Fitting a nanobody to thiol peroxidase

A phenylalanine on a helix is the landmark of this site on a gammaproteobacterial thiol peroxidase, an enzyme that reduces peroxides. Leucines, a proline and several polar and charged residues share the site. The binder is a nanobody with three recognition loops, CDR1 to CDR3, on a supporting framework. All structures and binding changes here come from computer predictions, and none has been measured.

The target sequence: MAVFTFNGNQYNTNGELPAIGTQTPKFVLTHSDLSNARLSDYAGKKVILNIFHTLDIPLCPDFEQKFHKAFEYRKDAIVLVITNDLPFAHRHLCCADVCDHVITLSMMKNRKFARDYGVLIEDGPLKGLMARSIVVVDEVGKVIFKQQVPDIVREPDYAEVLDALKD

The starting nanobody: QVQLQESGGGLVQPGGSLRLSCAASGRNFSNYLMSWFRQAPGKEREFVAVAGPYDGGTLYADSVQGRFTVSRDDAKNTVYLQMNSLKPEDTAVYYCAIIDPKYPGSEIDYWGQGTQVTVSA

Structure prediction before any mutation:
Amino acid sequence: MAVFTFNGNQYNTNGELPAIGTQTPKFVLTHSDLSNARLSDYAGKKVILNIFHTLDIPLCPDFEQKFHKAFEYRKDAIVLVITNDLPFAHRHLCCADVCDHVITLSMMKNRKFARDYGVLIEDGPLKGLMARSIVVVDEVGKVIFKQQVPDIVREPDYAEVLDALKD
Amino acid sequence: QVQLQESGGGLVQPGGSLRLSCAASGRNFSNYLMSWFRQAPGKEREFVAVAGPYDGGTLYADSVQGRFTVSRDDAKNTVYLQMNSLKPEDTAVYYCAIIDPKYPGSEIDYWGQGTQVTVSA
């Protein structure tokens, strides 16, 4: 069980993010066209699991746009934006052309992801959504970085994420 | 020009069945999501079901899972909703919607005019 802050109050998740050095839990998530996405589809690349609590327009801030656009042409790493929205509603995540550069996945068809990653919010006004988190896995699915954002509305430390991708 | 026409609504008793159709014209939608939404009086429009392009699968709202089946006939440019075990709570205007699964840069939502479904004793 992990703790985060929202509007000055503390709330709980169902568990903790996968431990560094372990194989990340398997998942099946949903593309905007309803096809399935699995971690194995991205084998051979480092994968950033960018987990959102599904607030309105989460990719509009400049820091989000800069981070996600940095991966547009990379062949060694990929970002998966993961939400609890309908798979085809993800266009509301973007204010500019950033959605052309990101893969967005929904757990709406299979909600097990939030429990397995320890990010399911169990109390308070956001119960049933996901705690804002980032997990990076290496080319074979081993966790090499994790971050739960302590105040759910604050910026993630994307500099730490980029550092984890080095070496 | 794109037109969507729903049909098949009506009055039915609880436990009954209806089959809705939505015929699209003006454009081929085989690469698009074909979906159903509904709006009960005084409530917001809510998602019901969607069929993906090709063999992309289906997704249902929890309230209709196991009772409703969405399907499509791309040769007829038509989406269907088979509604079984109907309940009074299913009373609403049902709308078809066609959605581009690709992300933004174009308006991609097409809505039909709606067809009334009423479930009452």

Residues are numbered sequentially along each chain, without an antibody numbering scheme. The phenylalanine is the target's F88, and the nanobody begins with L33, F47, V50 and I99 against it. Every mutation is in the nanobody and is made on the template, meaning the best design so far.

In the starting design, P104 of CDR3 rests against the target's C99. Is predicted binding gained or reduced with P104F? It is reduced, and the starting design stays the template. The variant has no reliable docked position, so no new contacts can be assigned. A phenyl ring may need more room than the compact proline leaves.

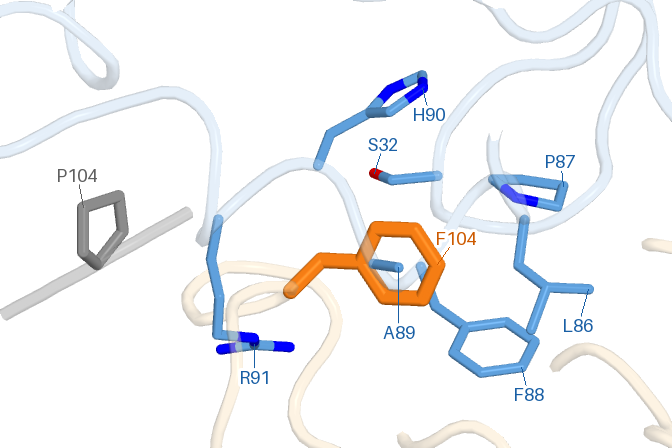
P104F laid onto the template's pose near target P87, F88, H90 and R91, with the old side chain gray, the new one orange and the target's residues blue. In every panel, a dashed line is a polar contact in that particular model; the description keeps to bonds found in a majority of the models.

Also in CDR3, I99 packs against the target's F88. Would I99H be expected to help or hurt the interaction? It hurts badly in the prediction, and the mutation is dropped. The model cannot place this variant with confidence. Histidine is flat and partly polar, probably a poor substitute for a branched hydrocarbon beside the target's ring.

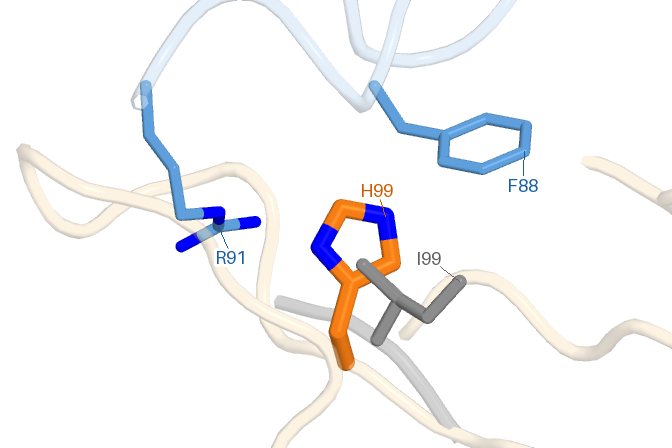
I99H laid onto the template's pose, with target F88 and R91.

I99A replaces that same isoleucine, F88's neighbor across the interface, with alanine. What binding outcome is expected relative to the template? Binding is likely much impaired, so I99 stays. Again no dependable pose emerges. Alanine is nonpolar but short, and together with the histidine result this suggests that the position needs both hydrophobic character and enough length to reach F88.

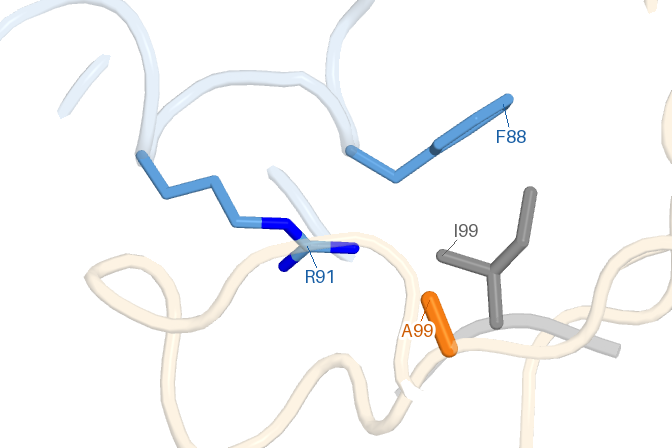
I99A beside target F88 and R91.

G56 in CDR2 only grazes the target's D33, L34, S35 and K109. How does the G56W variant stack up against the template on predicted binding? It falls far behind and is set aside. Its placement on the target is uncertain. Going from no side chain to the largest one plausibly overfills the space beside these residues.

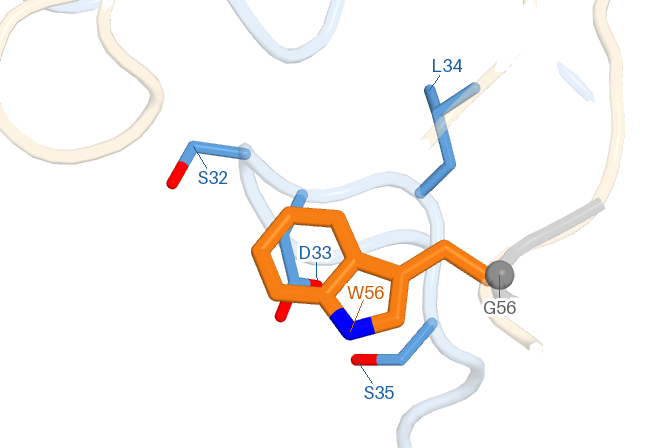
G56W laid onto the template's pose, next to target S32, D33, L34 and S35.

Back in CDR3, P104 still lies against the target's C99. How would you describe the impact of P104W on predicted binding? Strongly negative, most likely, and the template is unchanged. No convincing complex is found. Both phenylalanine and tryptophan fare poorly here, which points to a spot unsuited to large rings.

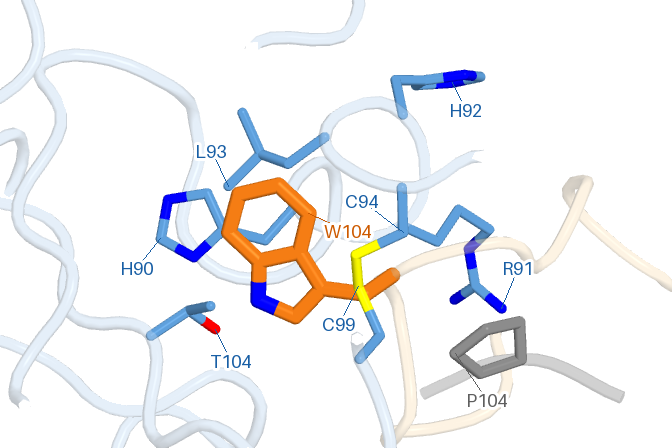
P104W laid onto the template's pose, among target residues including H90, R91, C94 and C99.

The nanobody's L33, in CDR1, sits against the target's D33, L34 and F88. Does L33Y leave predicted binding unchanged? No, it goes down sharply, and leucine is retained. The tyrosine variant settles into no trustworthy pose. Its longer, rigid ring and hydroxyl probably cannot follow the contour that leucine fits between the target's L34 and F88.

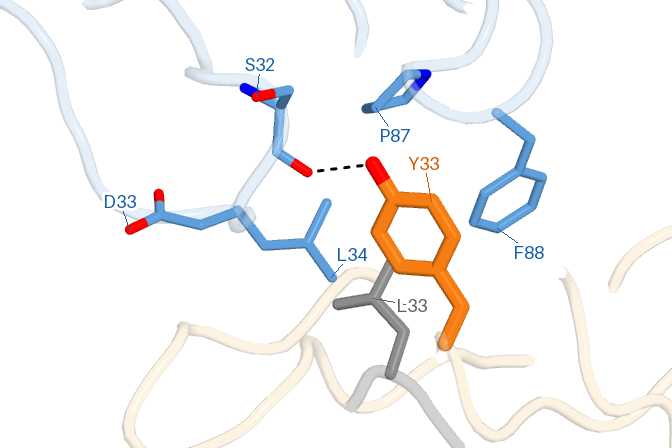
L33Y with target S32, D33, L34, P87 and F88.

Y103 in CDR3 makes only glancing contact with the target's H90 and R91. Is predicted binding gained or reduced with Y103L? It is gained, and this design becomes the template. The leucine has no consistent contact with the target, so the contacts do not explain the gain. One possibility is that shedding a bulky, little-used ring lets the loop sit more comfortably.

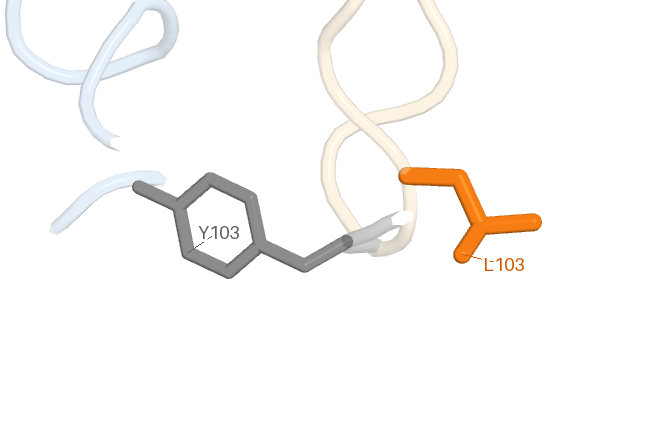
Y103L with the earlier binder laid onto the variant's pose, and no target residue close enough to be drawn.

In the template, which now carries Y103L, G57 of CDR2 just brushes the target's L34. Would G57L be expected to help or hurt the interaction? It is predicted to hurt a great deal and is not kept. The model loses track of where the nanobody sits. There may be no room for a leucine, or the loop may rely on backbone angles that glycine adopts more easily than other residues.

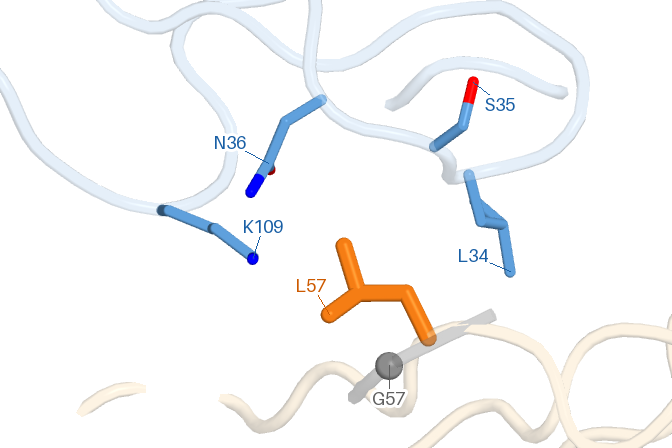
G57L near target L34, S35, N36 and K109.

With leucine next door, the nanobody's P104 now lightly touches the target's H90 and R91. What is the expected binding outcome of P104F relative to this template? It is likely far weaker, and the template stands. As before, the phenylalanine variant cannot be docked reliably. A smaller neighbor at 103 apparently does not make an aromatic ring acceptable at 104.

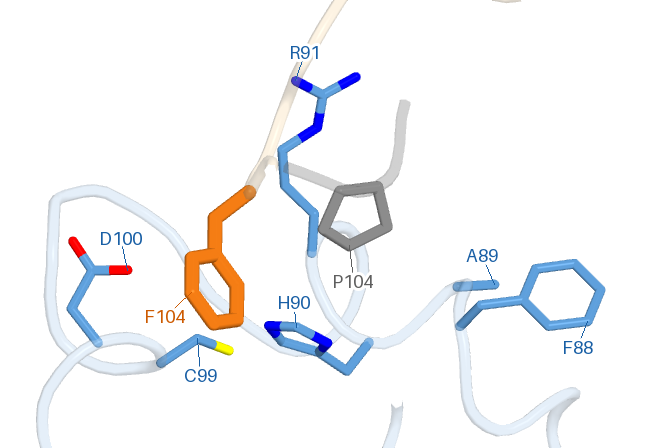
P104F laid onto the Y103L template's pose, near target H90, R91, C99 and D100.

The nanobody's L33 packs against the target's L34 and F88 in this template. How does L33I stack up against the template on predicted binding? It lands far behind and is discarded, with no secure pose to inspect. Isoleucine has the same atoms as leucine but branches closer to the backbone. Since tyrosine also does badly, the position seems to select for leucine's particular shape, and hydrophobicity alone is not enough.

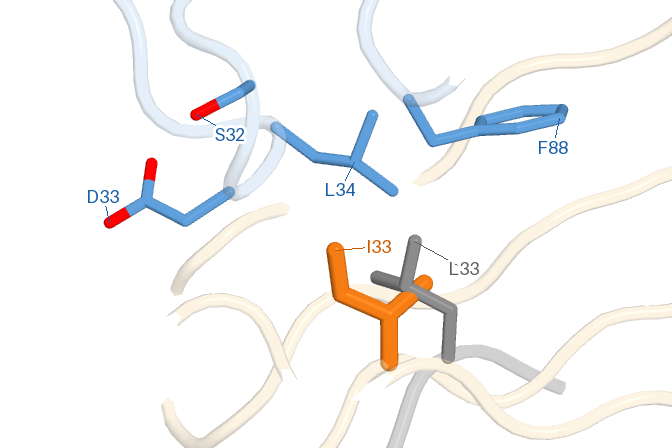
L33I beside target S32, D33, L34 and F88.

P104 of CDR3 remains in faint contact with the target's H90 and R91. How would you describe the impact of P104S on predicted binding? Positive, most likely, and P104S joins Y103L in the template. The serine holds no steady contact of its own in this design, but the neighboring L103 now packs against the target's S32, H90 and R91. Removing proline's backbone constraint may let the loop rearrange, while serine avoids the bulk of the aromatic replacements.

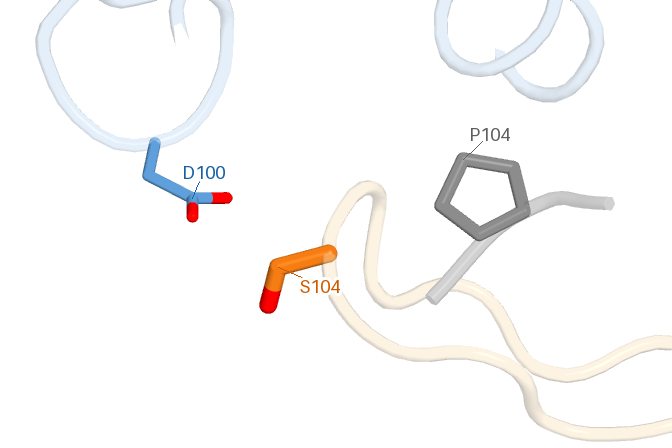
P104S with the earlier binder laid onto the variant's pose, beside target D100.

L59 of CDR2 nestles against the target's P87, M108 and K109. Does L59W leave predicted binding unchanged? No, it drops steeply, and the template keeps its leucine. The variant's position on the target is left in doubt. A broad, rigid indole is probably too large for a patch that leucine already covers.

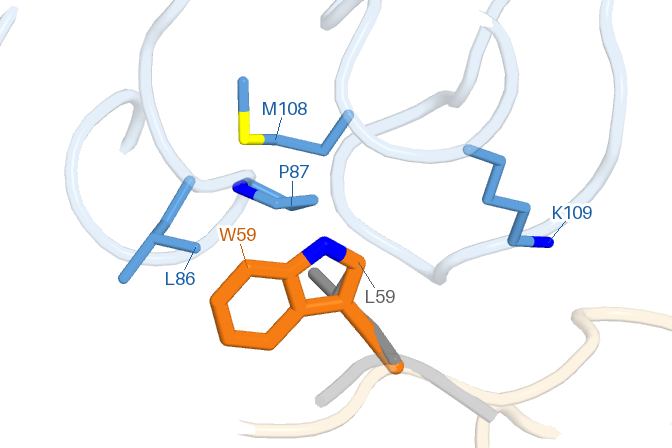
L59W with target L86, P87, M108 and K109.

G56 in CDR2 still skims the target's D33, L34, S35 and K109. Is predicted binding gained or reduced with G56N? It is gained, and the template takes on G56N as well. The asparagine hydrogen-bonds to the backbone of target D33 and packs against L34 and S35, and a backbone hydrogen bond links it to K109. Elsewhere, the nanobody's E107 comes to rest against the target's R91. A modest amide seems to suit this spot, reaching polar partners without the crowding that tryptophan would bring.

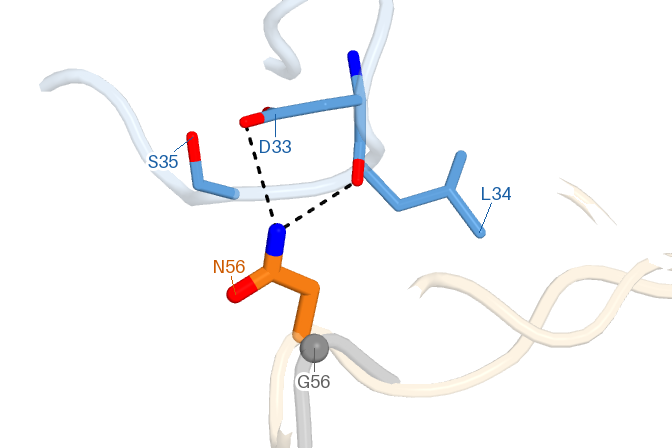
G56N beside target D33, L34 and S35.

In this template, L103 of CDR3 packs against the target's S32, H90 and T104. Would L103Q be expected to help or hurt the interaction? Neither, really: predicted binding is about the same, and leucine stays. The glutamine makes no lasting contact with the target, and the nanobody's E107 no longer rests on R91. Those losses do not explain the level result, which suggests that these contacts contribute little.

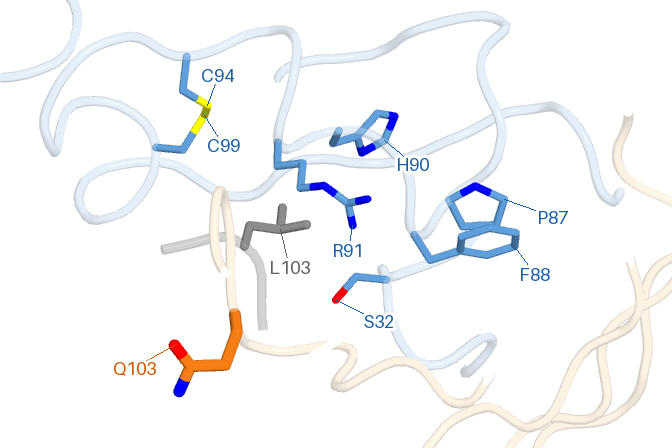
L103Q near target S32, H90, R91 and C94.

V50 of CDR2 lies against the target's L34 and F88. What binding outcome is expected for V50M relative to the template? Binding is likely much impaired, and valine is retained. The nanobody shifts on the target, leaving the methionine against target G44 and V140. The nanobody's L33 and F47 both lose F88, and its E107 loses R91. The longer side chain probably cannot fit into the cluster around F88.

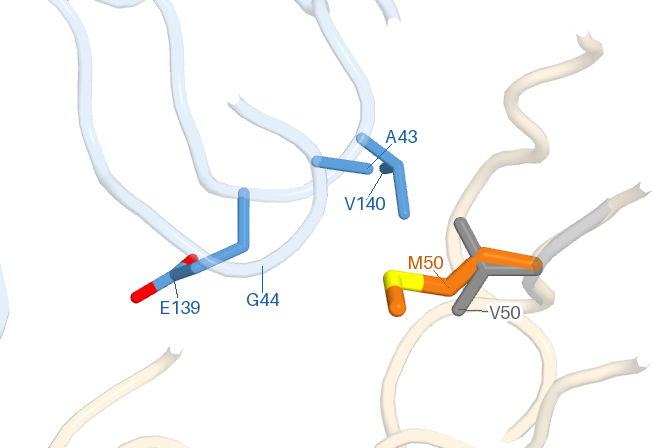
V50M with the earlier binder laid onto the variant's pose, near target A43, G44, E139 and V140.

The best design overall carries G56N, Y103L and P104S. It is predicted to bind far better than the starting nanobody, although its modelled interface is only moderately certain.

Its sequence: QVQLQESGGGLVQPGGSLRLSCAASGRNFSNYLMSWFRQAPGKEREFVAVAGPYDNGTLYADSVQGRFTVSRDDAKNTVYLQMNSLKPEDTAVYYCAIIDPKLSGSEIDYWGQGTQVTVSA

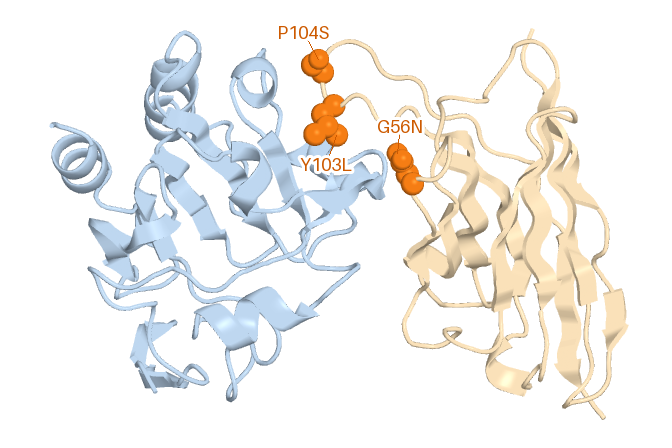
The whole final complex, with the target pale blue, the nanobody pale orange and the side chains at 56, 103 and 104 as orange spheres.

The predictions favor a closely fitted hydrophobic cluster around the target's F88, formed by the nanobody's L33, F37, F47, V50 and I99, with L33 and V50 also covering the target's L34. They favor leucine at 33, valine at 50 and isoleucine at 99, since every replacement tried there does much worse. Leucine at 59 suits the target's P87, M108 and K109, and glycine is preferred to leucine at 57.

The gains come at positions that barely reach the target beforehand. The predictions favor asparagine at 56, where it can bond to the target's D33 backbone, leucine or glutamine at 103, and a small serine at 104, which hydrogen-bonds to the target's D100 in the final model. That model also pairs the nanobody's D62 and D109 with the target's R111 and R91, respectively, though no mutation tests these salt bridges. What the predictions disfavor is reshaping the cluster around F88 or placing large aromatic side chains at 33, 56, 59 or 104.